# Substitutions in an antibody Fv against a bacterial carrier domain-containing protein

Target, a bacterial carrier domain-containing protein: MTPDDFTRVIGEALTAVAPEIDPKSIEPGVSFRDQFDLDSMDFLNFVIALHKKLGIDIPEADYPRLYTLDNAVAYLASKAGAPRTADT

Starting Fv (each chain numbered sequentially): VH: EVQLVESGGGLVQPGGSLRLSCAASGFLVSFYAMNWVRQAPGKGLEWVGEIKYFFGGSTTHYAESVKGRFTISRDDSKNSLYLQMNSLKTEDTAVYYCARLLPGKNESDNPEIRKSPWGQGTTVTVSS VL: DIVMTQTPLSLSVTPGQPASISCKSSQSLVDRRGRIRLNWVLQKPGQSPQRLIYEASNRASGVPDRFSGSGSGTDFTLKISRVEAEDVGVYYCMQLLSNTTFGQGTKLEIK

Structure prediction before any mutation:
Amino acid sequence: MTPDDFTRVIGEALTAVAPEIDPKSIEPGVSFRDQFDLDSMDFLNFVIALHKKLGIDIPEADYPRLYTLDNAVAYLASKAGAPRTADT
Amino acid sequence: EVQLVESGGGLVQPGGSLRLSCAASGFLVSFYAMNWVRQAPGKGLEWVGEIKYFFGGSTTHYAESVKGRFTISRDDSKNSLYLQMNSLKTEDTAVYYCARLLPGKNESDNPEIRKSPWGQGTTVTVSS
Amino acid sequence: DIVMTQTPLSLSVTPGQPASISCKSSQSLVDRRGRIRLNWVLQKPGQSPQRLIYEASNRASGVPDRFSGSGSGTDFTLKISRVEAEDVGVYYCMQLLSNTTFGQGTKLEIK
Repeated sequence: MTPDDFTRVIGEALTAVAPEIDPKSIEPGVSFRDQFDLDSMDFLNFVIALHKKLGIDIPEADYPRLYTLDNAVAYLASKAGAPRTADT
Repeated sequence: EVQLVESGGGLVQPGGSLRLSCAASGFLVSFYAMNWVRQAPGKGLEWVGEIKYFFGGSTTHYAESVKGRFTISRDDSKNSLYLQMNSLKTEDTAVYYCARLLPGKNESDNPEIRKSPWGQGTTVTVSS
Repeated sequence: DIVMTQTPLSLSVTPGQPASISCKSSQSLVDRRGRIRLNWVLQKPGQSPQRLIYEASNRASGVPDRFSGSGSGTDFTLKISRVEAEDVGVYYCMQLLSNTTFGQGTKLEIK
């Protein structure tokens, strides 16, 4: 997947959780909280949506990597390309 | 395993102070709304307050009965939640629980999303 | 403050028979996302509370399918289709829309 593919998927996950969000209006370096009125349940549902769309496990320790579009794209790209253990 | 363990309860005189602690394991408290709930002897559950950690910020809210006397805080480096109780009254006598009251849409669809855990409780007795 | 009113406050049921608990809120519990901010919890004797139902009708993980929740707006019901001995305890509805509040509790006993 390309960075543009991740950007599209992130936008879809956000609008699935918060339909008022226009994906084209996302400021890439600004936290989603600063741009949009999202609560903690919205964030958890966003993580769930990303997991369902991408098949990527997102540990809680990594949640801060999802706070901006730029960081989320980089994070998800790194997880999609991460080597698996030999026994997985 | 998700676990919450409260501590710091005890016997205290009216007007006194106590600090309750809640140590979490199996999840990071900094990413969830965390709550204190109490239960007086023979009574039902009463919400005390919450701390919401949300995208690098936090806010607290309190039940009217404790507002101005109780303060909720969090130490992310210790993965712990605290309840500072001041100006204690006899009606504050209760078992105090910390809890992750995480209402969830589709919680069962993601194994990383857990049931709301409750601790075992710690007893505070306010008596002369 | 949102007032949560439960009925009955006490319920005695023969094993295998159904049970029904009502919960009413003083205002709608639907939030801006359309989520119904109503949970049911059970406190078994000597234990901490545990979540049974979230968002009015969804069973929490590991909760048997004999438990069901329903309702909308201000009126909610918890049903147990066939009560078992392990179901004894106190059932609370709770709202999470604004500064969580609990119903008074319904004590379920086996006859």

All structures and binding effects described here were computed from predicted complexes, not measured.

## VH F54→H

VH F54→H was predicted to stabilize the complex greatly. The CDR-H2 phenylalanine had rested against target R33, whereas the histidine only grazed target D34. The pose shifted: VH F31 left target P64 for S40, F43 and a backbone hydrogen bond with R33, while VH F55 lost target R33 and F43. The benefit may have come from this repositioning, since the more polar ring contacted little itself. This mutant became the parent sequence, the basis for further substitutions and comparisons.

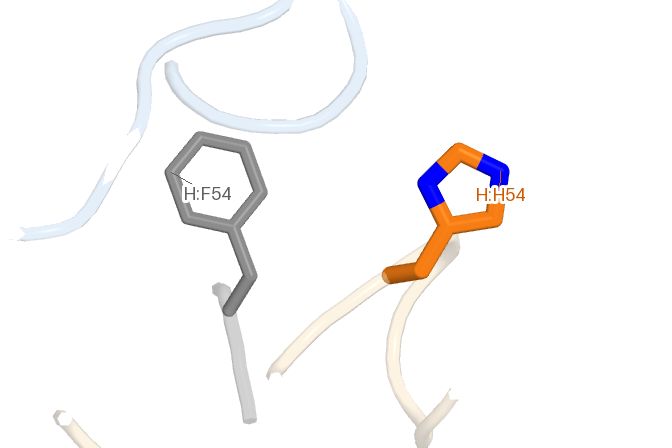
VH F54→H, with the old binder overlaid on the new pose (old side chain gray, new orange; target residues, blue elsewhere, are too distant to be drawn). Dashes in these pictures mark polar contacts in a single prediction; only those that persist from model to model count as bonds in the text.

## VH F31→E and VL R35→Y

Together, VH F31→E and VL R35→Y were predicted to be severely damaging. No reliable pose emerged, so the new contacts were unknown. VH F31 had lain against target S40, F43, L44 and Y63, while VL R35 had touched target M41 and formed salt bridges with D39 and D42. Losing either the aromatic packing or the charge pairing could have been responsible.

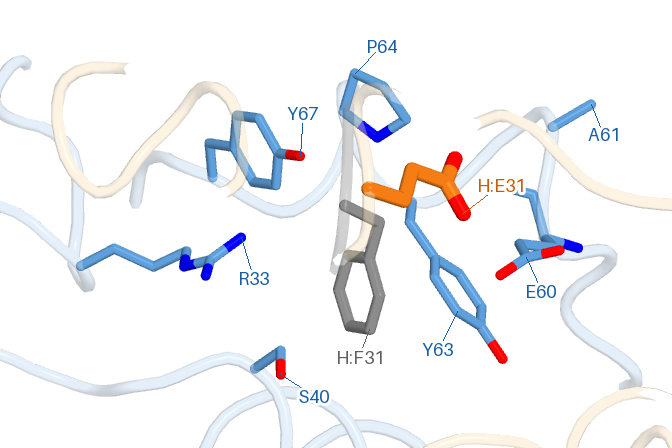
VH F31→E, overlaid on the earlier pose, near target R33, S40, E60 and Y63.

## VH G56→L

The VH G56→L mutant was expected to be a weaker binder and was set aside. The glycine backbone had hydrogen-bonded to target D34; leucine instead met target D39 and S40 in a shifted pose. VH Y53 gained target S40 and F43, while VH F31 lost both, along with its bond to target R33. The added bulk may have been hard to accommodate in this arrangement of CDR-H2.

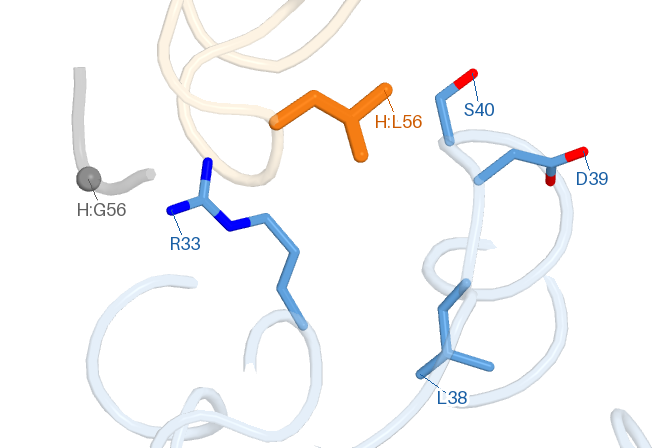
VH G56→L near target R33, L38, D39 and S40, with the old binder overlaid on the new pose.

## VH Y53→S and VH N106→I

Combining VH Y53→S with VH N106→I was predicted to be highly advantageous. The tyrosine had contacted target S31, R33 and D34, whereas the small serine hydrogen-bonded to target S40. In CDR-H3, isoleucine replaced an asparagine with no steady partner and met target M41, a suitably nonpolar neighbor. The pose moved again, taking VH F31 toward target E60 and P64. Both substitutions were carried forward, their separate contributions unresolved.

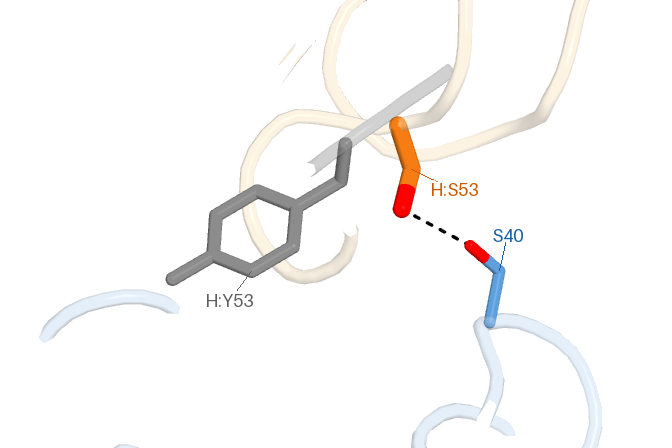
VH Y53→S beside target S40, with the old binder overlaid on the new pose.

## VH F31→V

VH F31→V was predicted to stabilize the complex and entered the parent sequence. Valine kept this CDR-H1 position against target E60 and Y63 but no longer reached P64, which VH H54 also lost. A compact nonpolar group may have fitted better here, although the contacts alone did not explain the gain.

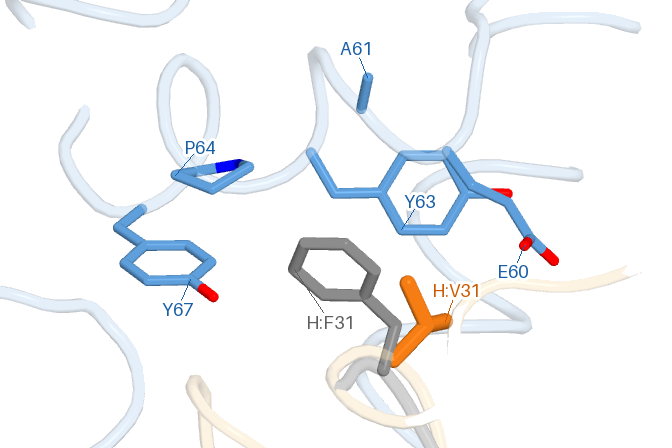
VH F31→V near target E60, Y63 and P64.

## VH S53→K and VH F55→E

A much weaker binder was expected from VH S53→K with VH F55→E. Lysine exchanged the serine's bond to target S40 for a backbone bond to target R33. The phenylalanine had nestled among target F32, R33, L38, D39, F43 and Y67. Of these, glutamate kept only Y67; it also bonded to target S31 and lay near the like-charged D34. Lost hydrophobic packing and charge repulsion were plausible causes, but the lysine may also have contributed.

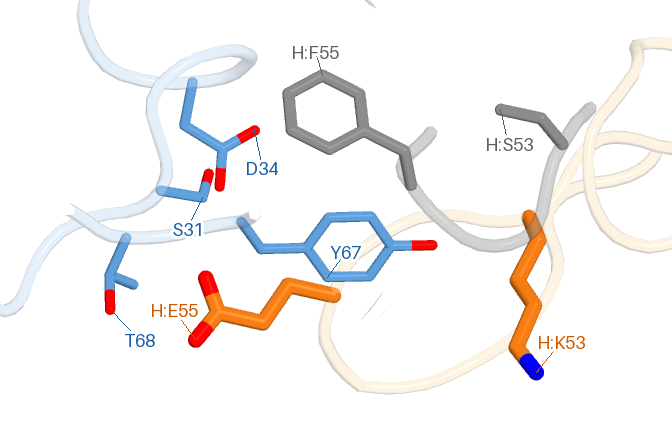
VH F55→E and VH S53→K near target S31, D34 and Y67, with the old binder overlaid on the new pose.

## VH V31→M and VH I113→W

The pair VH V31→M and VH I113→W was predicted to destabilize the complex. Methionine retained target Y63 but traded E60 for P64. Tryptophan reached target I48, where the CDR-H3 isoleucine had made no steady contact, and VH H54 regained target P64. The added packing thus brought no net benefit, and the contacts did not show which larger side chain was at fault.

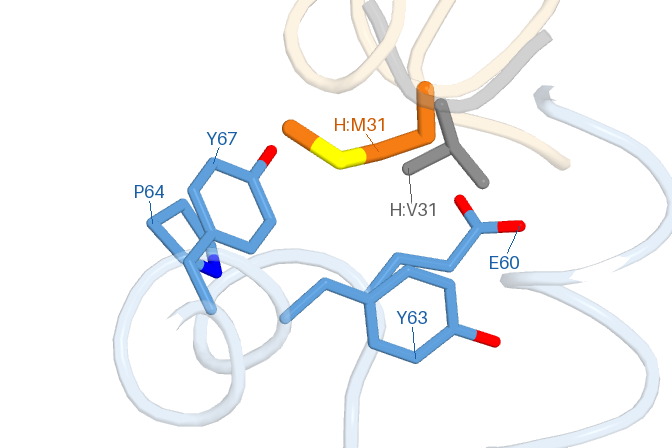
VH V31→M near target E60, Y63, P64 and Y67.

## VH H54→E and VL R32→K

VH H54→E with VL R32→K was predicted to be tolerated, without a gain, and the parent sequence stayed unchanged. Glutamate preserved the histidine's hydrogen bond and packing with target Y67. In CDR-L1, lysine kept the salt bridge to target D37 but lost the arginine's bond to that residue's backbone. Each replacement apparently covered most of the earlier role.

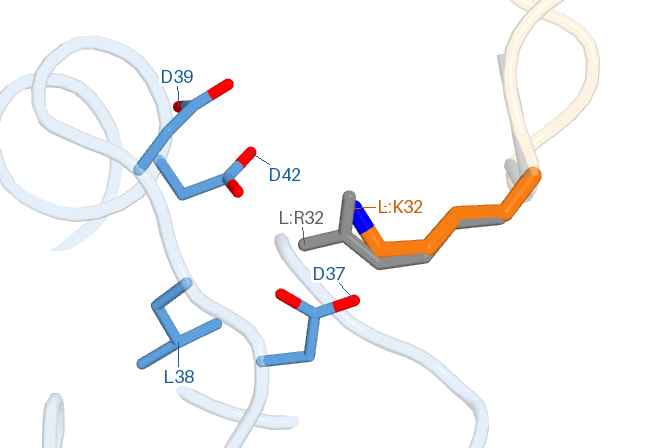
VL R32→K near target D37, L38, D39 and D42.

## VH A33→D and VH G56→L

The mutant carrying VH A33→D and VH G56→L was expected to be a stronger binder, and it became the parent sequence. Alanine had lacked a steady contact, whereas aspartate, a good partner for a hydroxyl, hydrogen-bonded to target S40. Glycine had only brushed target R33 and S40; leucine lay against D39 and S40 and made a backbone bond with R33. Because VH G56→L alone had been unfavorable earlier, either the altered pose and neighbors now suited it or the aspartate outweighed its cost.

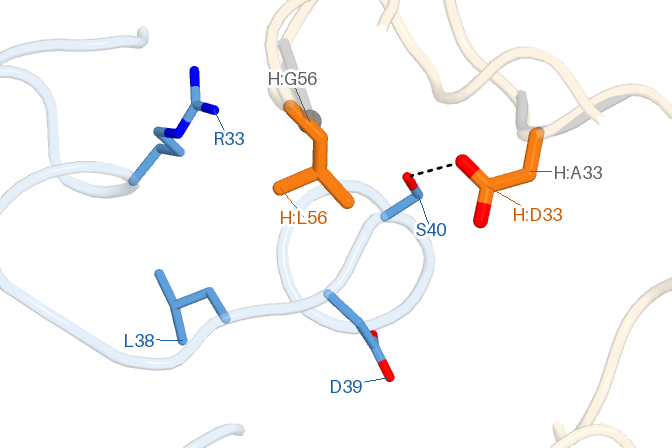
VH G56→L and VH A33→D near target R33, L38, D39 and S40.

## VH H54→E and VH E107→D

VH H54→E plus VH E107→D was predicted to leave stability about the same and was not retained. VH E54 kept the hydrogen bond to target Y67 without the packing. VH D107 preserved the backbone bonds to target N45 and K52, lost packing with N45 and added a salt bridge to K52, while VH S108 reached target I48. The new ion pair may have added little, as is common on solvent-exposed surfaces.

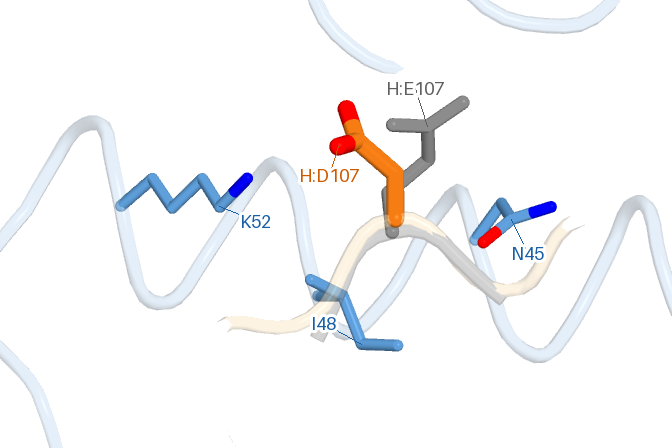
VH E107→D near target N45, I48 and K52.

## VH H54→E and VH E107→Y

Pairing VH H54→E with VH E107→Y was predicted to be neutral. VH E54 again kept only its hydrogen bond to target Y67, and VH S108 again met target I48. Tyrosine maintained the glutamate's packing with target N45 and its backbone bonds to N45 and K52. This suggested that VH position 107 acted mainly through its main chain.

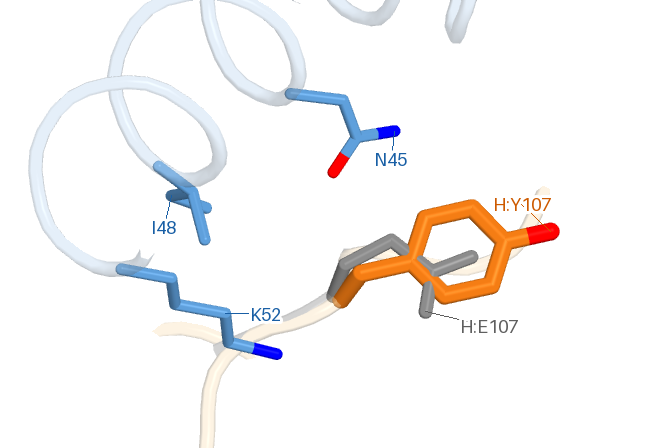
VH E107→Y near target N45, I48 and K52.

## VH H54→E and VL R32→S

Binding was expected to change little with VH H54→E and VL R32→S. The glutamate still hydrogen-bonded to target Y67. Serine gave up the arginine's salt bridges to target E20 and D37 and formed a hydrogen bond to D37. The neighboring VL arginines may have supplied enough positive charge for this acidic patch.

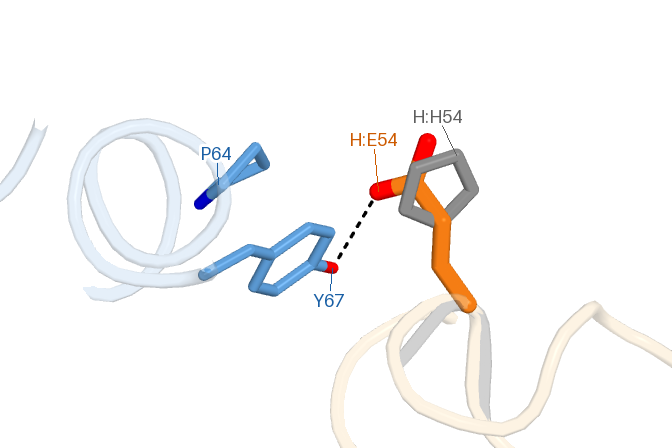
VH H54→E near target P64 and Y67.

## VH S53→V

VH S53→V was predicted to be damaging. Valine still touched target S40 but had no hydroxyl to hydrogen-bond with it. Elsewhere, VH L102 lost target M41 and VL D31 approached the like-charged target D39, although VH S108 gained target I48. As a single substitution, it supported a preference for a small hydrogen-bonding side chain here, and the serine was kept.

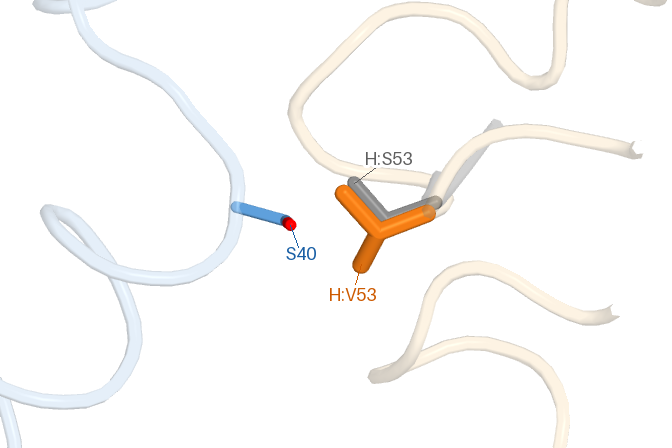
VH S53→V beside target S40.

## VL R33→M

VL R33→M was predicted to be tolerated but offered no advantage. Methionine stayed against target A18 while losing the salt bridges to E20 and D42 and the bond to the D37 backbone. The contacts did not explain why these losses cost so little, though the nearby arginines may have compensated.

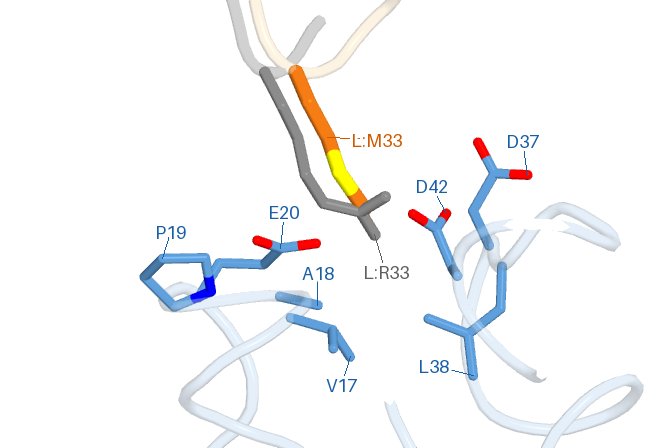
VL R33→M near target A18, E20, D37 and D42.

## VH K105→D

The charge reversal VH K105→D was predicted neither to stabilize nor to destabilize the complex appreciably. Both residues bonded to target N45 through their backbone, which probably explained the indifference to charge. Nearby, VH E107 lost its packing against target N45 without evident cost.

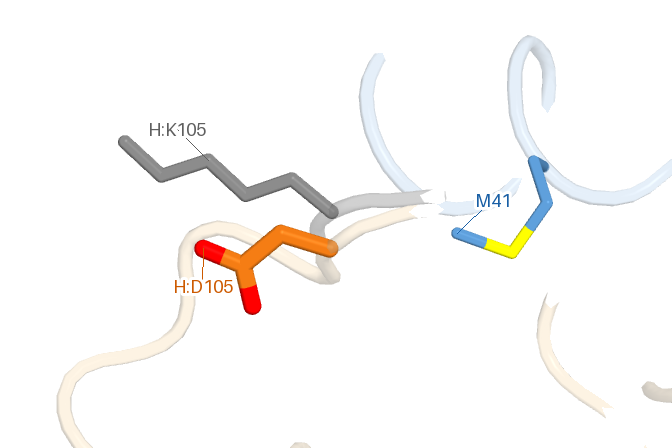
VH K105→D near target M41.

## VH F27→V and VH I106→V

A comparable binder was expected from VH F27→V with VH I106→V. VH position 27 remained at the fringe of target E60. At VH position 106, the shorter valine retained target L44 but no longer reached M41, suggesting that this particular M41 contact was dispensable. Neither substitution was kept.

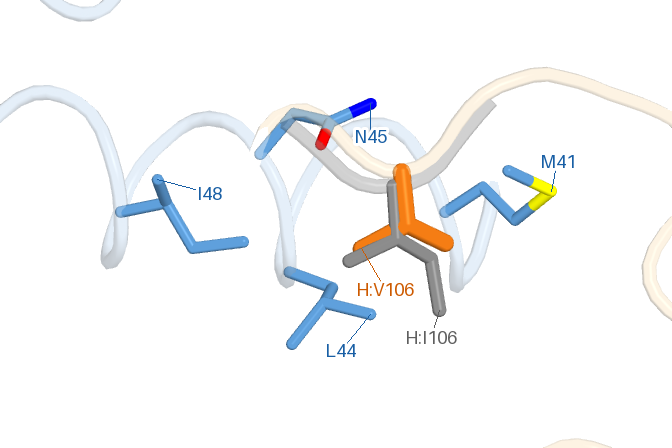
VH I106→V near target M41, L44, N45 and I48.

## VH F27→L and VH G57→N

VH F27→L together with VH G57→N was predicted to be neutral, leaving the parent sequence in place. Leucine, like phenylalanine, scarcely reached target E60. Asparagine hydrogen-bonded to and lay against target R33, which glycine had only skimmed, but VH L56 lost its backbone bond to that residue. One interaction may simply have replaced the other.

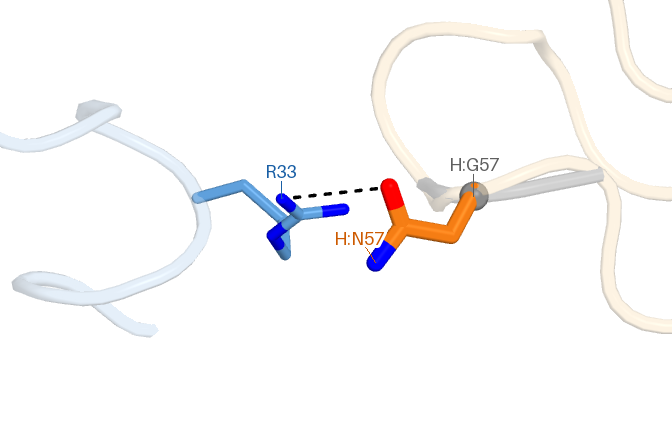
VH G57→N beside target R33.

## The resulting design

The best design overall carried VH F31→V, A33→D, Y53→S, F54→H, G56→L and N106→I, with VL unchanged. It had a confidently modelled interface and was expected to be a much stronger binder than the starting Fv.

Final sequence: VH: EVQLVESGGGLVQPGGSLRLSCAASGFLVSVYDMNWVRQAPGKGLEWVGEIKSHFLGSTTHYAESVKGRFTISRDDSKNSLYLQMNSLKTEDTAVYYCARLLPGKIESDNPEIRKSPWGQGTTVTVSS VL: DIVMTQTPLSLSVTPGQPASISCKSSQSLVDRRGRIRLNWVLQKPGQSPQRLIYEASNRASGVPDRFSGSGSGTDFTLKISRVEAEDVGVYYCMQLLSNTTFGQGTKLEIK

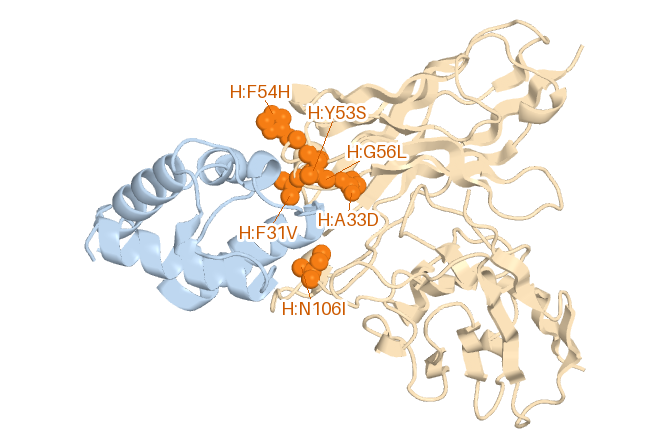
The whole final complex, with the target pale blue, the binder pale orange and side chains that differ from the start as orange spheres.

## What the predictions favored

The predictions favored a hydrophobic ring at VH F55, set among target F32, L38, F43 and Y67, and short hydrogen-bonding partners for target S40 at VH S53 and D33. VH L56 suited that setting but not an earlier one. VH position 54 accepted histidine or glutamate as a polar partner for target Y67. Compact VH V31 was preferred against target E60 and Y63, with the unvaried VH L28 and Y32 also holding E60.

In CDR-H3, nonpolar VH L102, P103 and I106 together covered target M41 and L44, while VH positions 105 and 107 bonded through their backbones and accepted different side chains. VL R32, R33, R35 and R37 complemented the acidic target residues E20, D37, D39 and D42, although either VL R32 or R33 could lose its charge at little predicted cost.

The predictions argued against trading the VH S53 hydroxyl for a nonpolar group. On the less certain evidence of paired substitutions, they also disfavored glutamate at VH 31 or 55, lysine at VH 53, tyrosine at VL 35, and added bulk at VH 31 and 113.